Engineer: The target is an HrpB1 family type III secretion system apparatus protein from Burkholderiaceae: MDVLKDRPQCPSGVVGAIVDLVRVALARAGTPQQVDIDDLEHLVEGLHLLRPDSAEFAFFDGWLHMVRQEWSEAEWLFRDLVERSVCVPASKGMLLQCLKARQEVGWQEEARTLLEEGGNKDVERLAKVLLASEELKQAVATAKRTGHFVAPDSALAFENGAHAEDSVADATPSPSSSDMLLTMQYMRV

The starting design is a 63-residue minibinder: SRLSRGELLAEIARQAGFDKYWEADDPLSRRVRSKTRAYAEGKLSISLKELRERIRAEIAASR

Folding the sequences together gives this model.
């Protein structure tokens, strides 16, 4: 017997429902509706058990590491996914966040590369936000030395992209049932 | 942009290529999807752990 047929013990729609549940739960990290991380880990473990040959579920392992601020572990996973072209370009966006969080040399060049490549507006938006934040930090540091602040072009184009994260709570709707419903809609698409 | 960093990461993850699993439309998949949607919409007042256990039981009972 050289081949055991993969008997789908679980229909793909069950796997899809669990994937959507994992995405919803991970998206709530850092909000009042966040769930126990250990429960999330058990869900992701369940996905691996149901589909052990699906490399894409490592994407959730990497995202869990990011939620735990385990940046080196997350970077390892997303770098592997990128190298294998799994969940691309999403994995490139997640990798970029990890590189920035670790202050790895070359993260800004990678951000600019993703902007030039295009192909996913949310990955591009992340790259712009991270670059603007760093450029604003440098402008503030220079202003402390010289007494003069010059707003970076990226901050002007982004209308306070880096500042907006500190002030986005005022412009972003409060967490609510409608925010959860919007997240569910995005997950279906 | 108006999105926080975490919201932007969630949007990125939405387009990570998991849509292929929505093609199945069998009775077990519909029951589980109904539960996960109700949980996501705040219509279930159970913990994520309890939901996971109910899903596992549905799968086991389908044999």
């Amino acid at each position: 017997m050289d081949v055991l047929k993969d008997r789908p013990q679980c229909p793909s729609g069950v796997v899809g429902a669990i994937v959507d549940l994992v995405r919803v739960a991970l998206a709530r990290a850092g909000t009042p509706q966040q769930v126990d991380i250990d429960d999330l880990e058990h869900l992701v473990e369940g996905l691996h058990l149901l589909r052990p040959d699906s490399a894409e579920f490592a994407f959730f392992d990497g995202w869990l590491h990011m939620v735990r601020q385990e940046w080196s572990e997350a970077e390892w996973l997303f770098r592997d996914l990128v190298e294998r072209s799994v969940c691309v370009p999403a994995s490139k966006g997640m990798l970029l966040q990890c590189l920035k969080a670790r202050q790895e040399v070359g993260w800004q060049e990678e951000a600019r590369t993703l902007l030039e490549e295009g192909g996913n507006k949310d990955v591009e938006r992340l790259a712009k936000v991270l670059l603007a934040s760093e450029e604003l930090k440098q402008a503030v540091a220079t202003a402390k030395r010289t007494g003069h602040f010059v707003a970076p072009d990226s901050a002007l184009a982004f209308e306070n992209g880096a500042h907006a994260e500190d002030s986005v709570a005022d412009a972003t709707p409060s967490p609510s049932s409608s925010d959860m419903l919007l997240t569910m809609q995005y997950m279906r698409v | 942009s108006r999105l926080s960093r975490g919201e932007l990461l969630a949007e990125i993850a939405r387009q990570a290529g998991f849509d292929k699993y929505w093609e199945a439309d069998d009775p077990l998949s519909r029951r589980v999807r109904s539960k996960t949607r109700a949980y996501a919409e705040g219509k279930l007042s159970i913990s994520l752990k309890e939901l996971r256990e109910r899903i596992r039981a549905e799968i086991a009972a389908s044999r």

Where does it sit?

Analyst: Every structure and outcome here is computed, and none is measured. The binder lays four helices across a mostly helical, largely nonpolar site. Helix 1 faces the target's W63, M94 and L126, and helix 2 meets its V19, E56 and F57. Helices 3 and 4 cover the target's V14, L21 and L43.

Engineer: With that design as the incumbent, what does K20R do in helix 2?

Analyst: The mutant scores level with the incumbent. Lysine and arginine both form a salt bridge with the target's E56, so either positive side chain seems to serve.

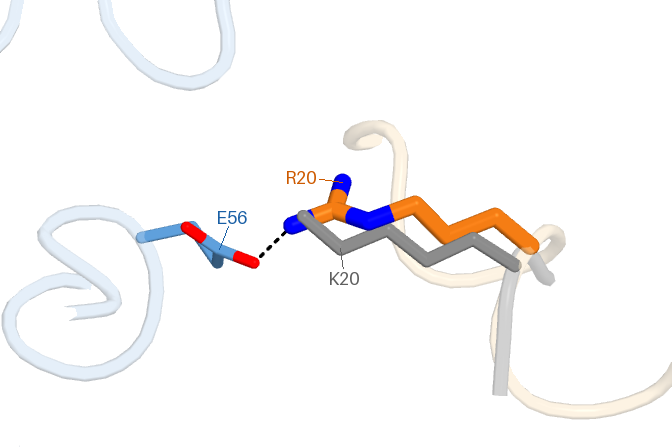
K20R beside the target's E56, with the old side chain gray, the new one orange and target residues blue. In every panel, a dashed line is a polar contact in that particular model; the description keeps to bonds found in a majority of the models.

Engineer: What about D26E, in the loop after helix 2?

Analyst: Predicted binding is essentially unchanged. The longer acid still rests against the target's P11. The binder's S29 loses a hydrogen bond to the backbone of target G13, at no apparent cost.

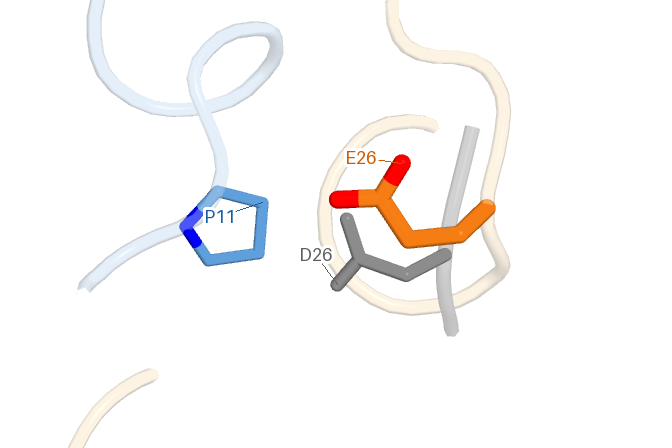
D26E with the target's P11.

Engineer: And T36M in helix 3?

Analyst: It is predicted to impair binding severely. Threonine nestles against the target's A17 and L21, whereas the mutant cannot be placed reliably. Methionine may be too long for a spot where the helices approach closely.

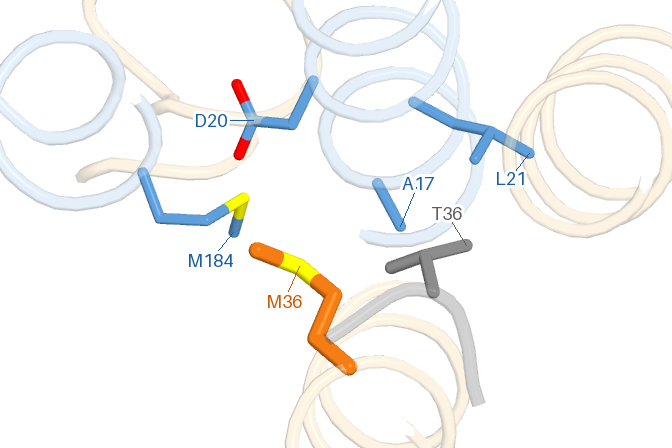
T36M overlaid on the incumbent's pose, near target A17, D20 and L21.

Engineer: How do L8R, A13H and L48S fare together?

Analyst: They score far below the incumbent, and the binder shifts. L8 lies along the target's D122, R125 and L126, but arginine only grazes R125. H13 keeps alanine's contacts with target F59 and W63 and adds a hydrogen bond to R23. S48 hydrogen-bonds to target D39 but gives up leucine's hold on L21, V35, L40 and L43. Lost nonpolar contact is a plausible cause, though no single replacement can be blamed.

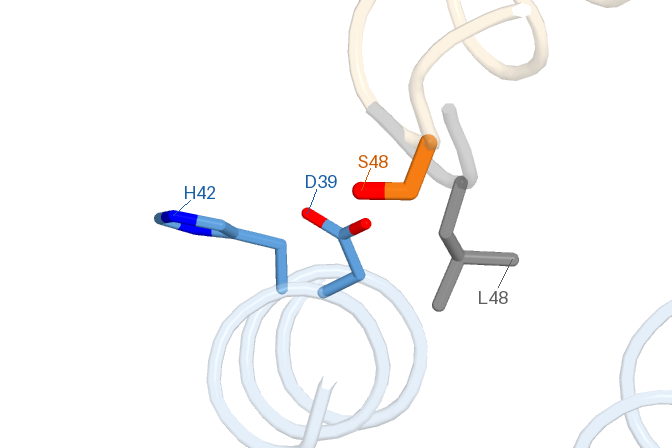
L48S near target D39 and H42, with the old binder overlaid on the new pose.

Engineer: Take A10M and Q15Y in helix 1, with D19I in helix 2.

Analyst: The mutant scores far lower and has no dependable docked position. In the incumbent, A10 touches the target's W63, Q15 brushes N120 and D122, and D19 has no consistent partner. Larger side chains might crowd helix 1, but the effects cannot be separated.

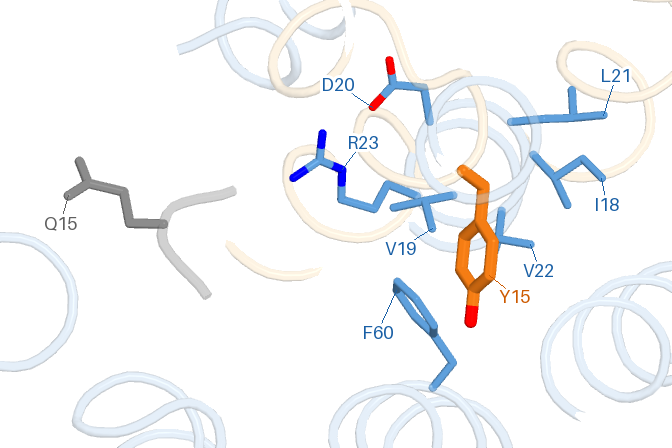
Q15Y overlaid on the incumbent's pose, near target V19, D20, R23 and F60.

Engineer: What happens with E11R in helix 1?

Analyst: It is predicted to impair binding greatly. E11 sits near the target's D122, another acid, so reversing the charge looks sensible on paper. Yet the mutant's placement becomes uncertain, and the contacts do not explain why.

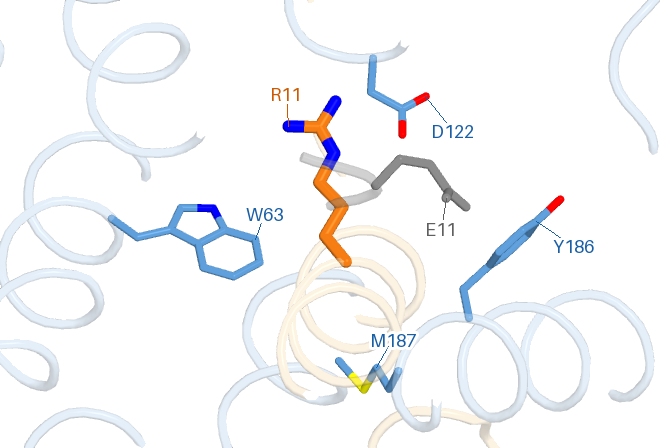
E11R overlaid on the incumbent's pose, near target W63, D122, Y186 and M187.

Engineer: And L8P in the same helix?

Analyst: It scores about even with the incumbent. Proline gives up the target's D122 and R125, keeps L126 and picks up Y186, while the binder's S29 loses its bond to G13. Proline usually disrupts helices, but may be tolerated this near the start of one.

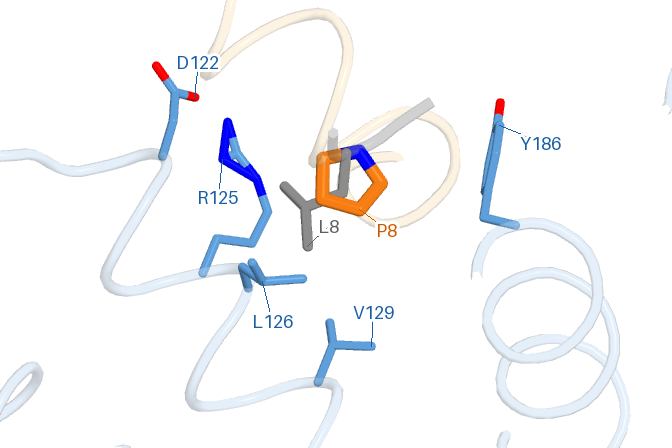
L8P with target D122, R125, L126 and Y186.

Engineer: Suppose F18I, D26Y and Y39R come together.

Analyst: That mutant falls far below the incumbent in score, with no trustworthy binding arrangement. F18 normally fills a patch formed by the target's V19, E56, F57, F59 and F60, while D26 meets P11 and Y39 meets L21. Removing aromatic rings from nonpolar surfaces could be costly, but none of these replacements is isolated.

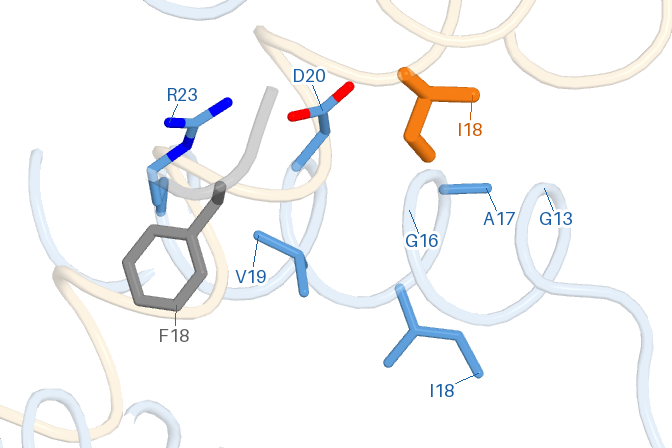
F18I overlaid on the incumbent's pose, near target G16, V19, D20 and R23.

Engineer: How about L28E in helix 3?

Analyst: It is predicted to impair binding sharply. Leucine covers the target's P11 and V14, whereas glutamate finds no lasting contact, probably because a charge suits that greasy surface poorly. Elsewhere, the binder's S29 loses its bond to G13, and a new salt bridge from its R52 to target D39 does not compensate.

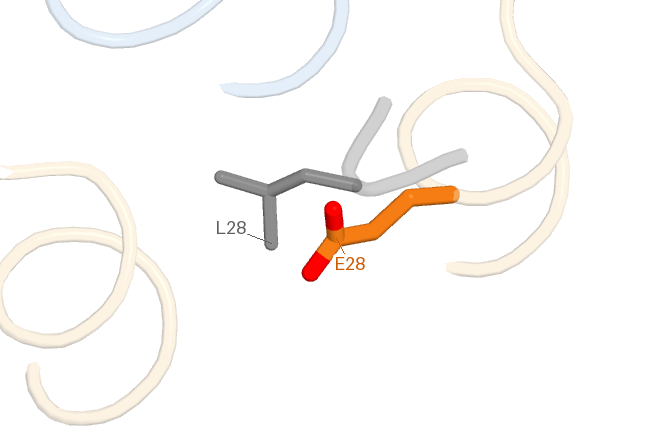
L28E with the old binder overlaid on the new pose and no target residue within drawing range.

Engineer: What of L3M, E11R and Q15M, at the helix 1 end of the chain?

Analyst: The combination scores far below the incumbent and cannot be docked with confidence. L3 only skims the target's R125, and Q15 skims N120 and D122. Since E11R causes a large drop alone, this says little about the methionines.

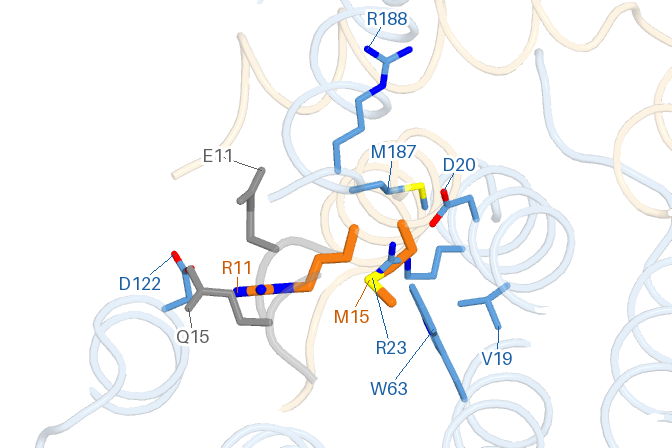
Q15M and E11R overlaid on the incumbent's pose, near target D20, R23, W63 and D122.

Engineer: What does L9W do in helix 1?

Analyst: It is predicted to impair binding heavily. Leucine tucks against the target's M94, Q97 and L126, but with tryptophan no convincing complex emerges. The double ring may be too bulky for that pocket.

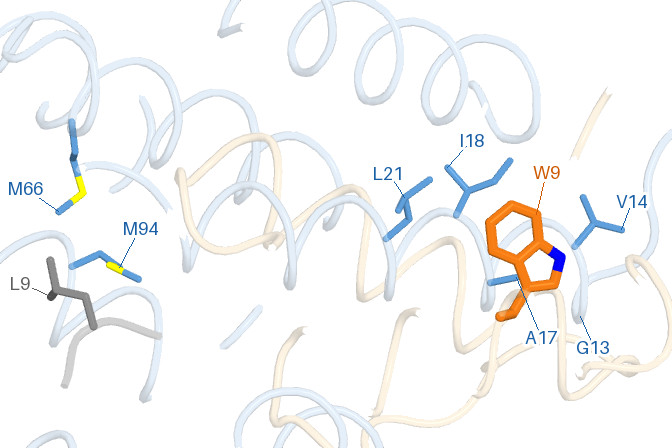
L9W overlaid on the incumbent's pose, near target A17, L21, M66 and M94.

Engineer: Consider E11D, F18G and D26F.

Analyst: The mutant scores far lower, and its position is unreliable. The replacements shorten the acid near target D122, strip the ring from the patch around F57, and put a ring where D26 meets P11. Glycine offers no side chain and also destabilizes helices, making F18G a suspect, though an unproven one.

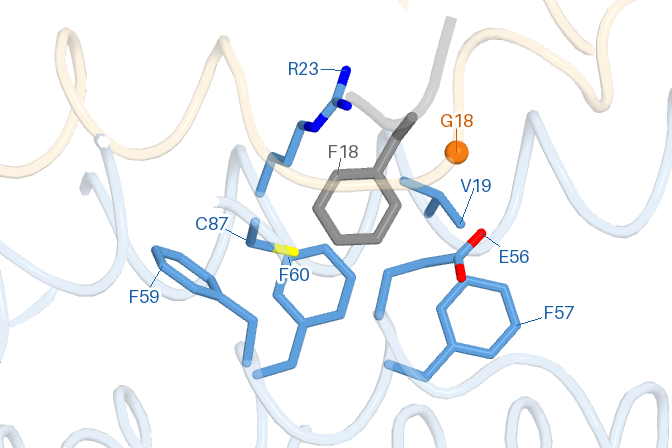
F18G with target V19, E56, F57, F59 and F60.

Engineer: And L9F in helix 1?

Analyst: It is predicted to improve binding, and becomes the incumbent. Phenylalanine keeps the target's M94, Q97 and L126 and also reaches W63 and M66. Around it, the binder's L3 settles against R125, while its A13, A16 and Y21 lose contact with W63, F59 and G16, respectively. A single ring seems to fill the pocket better than leucine, without tryptophan's bulk.

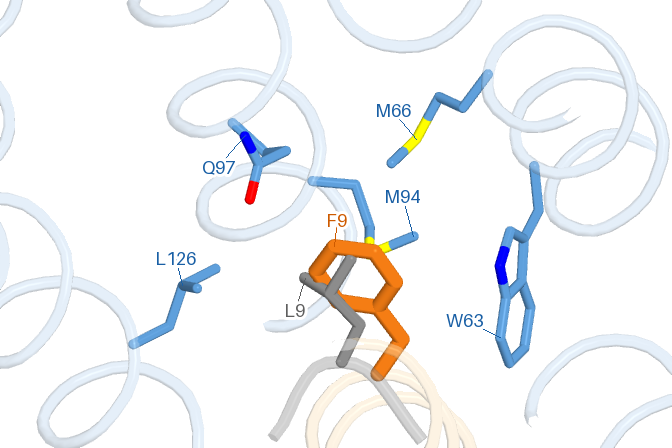
L9F with target W63, M66, M94, Q97 and L126.

Engineer: With F9 in place, what does Q15N do?

Analyst: It scores on a par with the incumbent and is not kept. Q15 now hydrogen-bonds to the target's N120 and D122, which the shorter asparagine hardly reaches. Those bonds appear dispensable, although a new contact between binder R56 and target V3 could offset their loss.

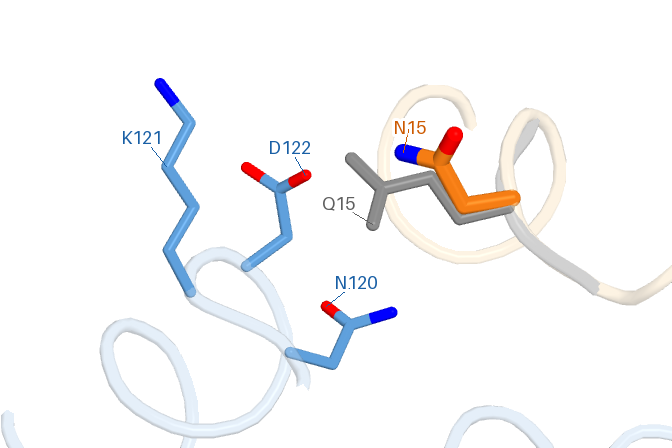
Q15N with target N120, K121 and D122.

Engineer: How do R2P, W22H and K49R do, spread from the opening loop to helix 4?

Analyst: The mutant scores above the incumbent, so all three carry forward. Neither residue at position 2 engages the target consistently. H22 preserves tryptophan's hydrogen bonds to target D20 and the G16 backbone with a smaller ring. R49 forms a salt bridge with target D39, which lysine scarcely reaches. The binder's Y21 also gains contact with E56, and its A10 loses a backbone hydrogen bond to R23. The salt bridge is an attractive explanation, but the credit belongs to the set.

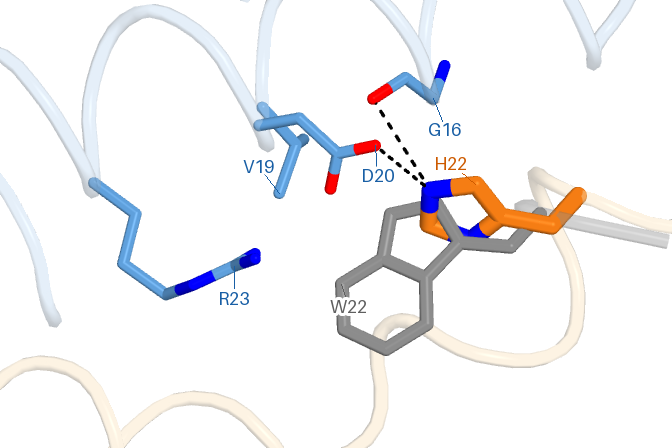
W22H with target G16, V19, D20 and R23.

Engineer: What about G6K, F18H and A60V?

Analyst: Together they are predicted to impair binding, so the incumbent stays. G6 lies at the fringe of target A27 and W63, while K6 reaches T31 and hydrogen-bonds to the A29 backbone. H18 occupies phenylalanine's patch and bonds to the backbone of target E56. V60 loses alanine's faint contact with V3. The binder's Q15 gains bonds to N120 and D122, but its R5 lets go of Q97 and L126, and its A13 leaves R23. Histidine may be too polar for its patch, though the cause is unresolved.

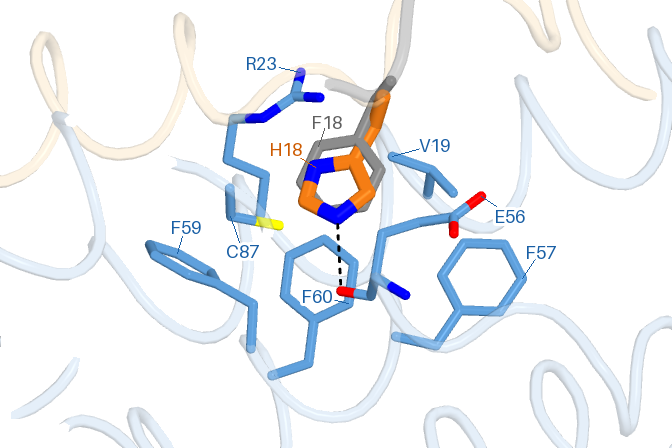
F18H with target V19, E56, F57, F59 and F60.

Engineer: And R5D in helix 1?

Analyst: Predicted binding holds steady, and the incumbent remains. Arginine hydrogen-bonds to the target's Q97 and leans on L126 and V189, while aspartate makes no stable contact. An unfavorable pairing of binder R63 with target R7 also disappears, so either R5 contributes little or the changes cancel.

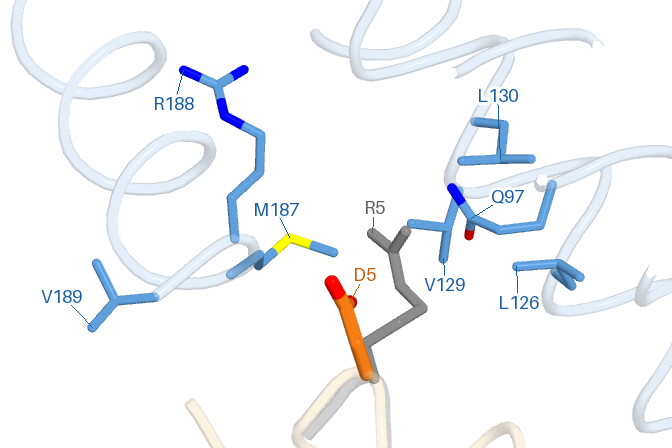
R5D with target Q97, L126, L130 and V189.

Engineer: Which design comes out best overall?

Analyst: The one carrying R2P, L9F, W22H and K49R, which scores far above the start and has a confidently predicted interface: SPLSRGELFAEIARQAGFDKYHEADDPLSRRVRSKTRAYAEGKLSISLRELRERIRAEIAASR

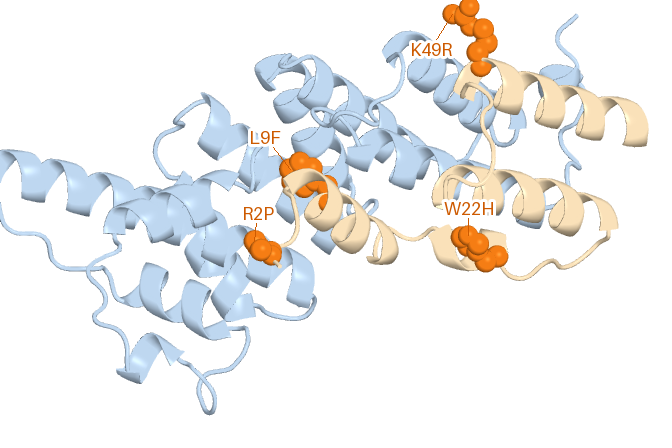
The final complex, with the target pale blue, the binder pale orange and side chains that differ from the start as orange spheres.

Engineer: So what does this target want from a binder?

Analyst: The predictions favor well-fitted nonpolar side chains. The clearest case is phenylalanine at binder position 9, among the target's W63, M66, M94 and L126. They also favor leucine at 28 over target P11 and V14, and compact threonine at 36 against A17 and L21. F18 near target F57 and L48 near L40 and L43 look worth keeping, although they change only in combinations.

Around that core, the favored design has a positive residue at 20 for target E56, arginines at 49 and 52 for D39, and a hydrogen-bonding ring at 22 for D20. Positions 5, 8, 15 and 26 each tolerate the one replacement made there alone. The predictions argue against tryptophan at 9, methionine at 36, glutamate at 28 and arginine at 11, even though E11 sits beside a like charge.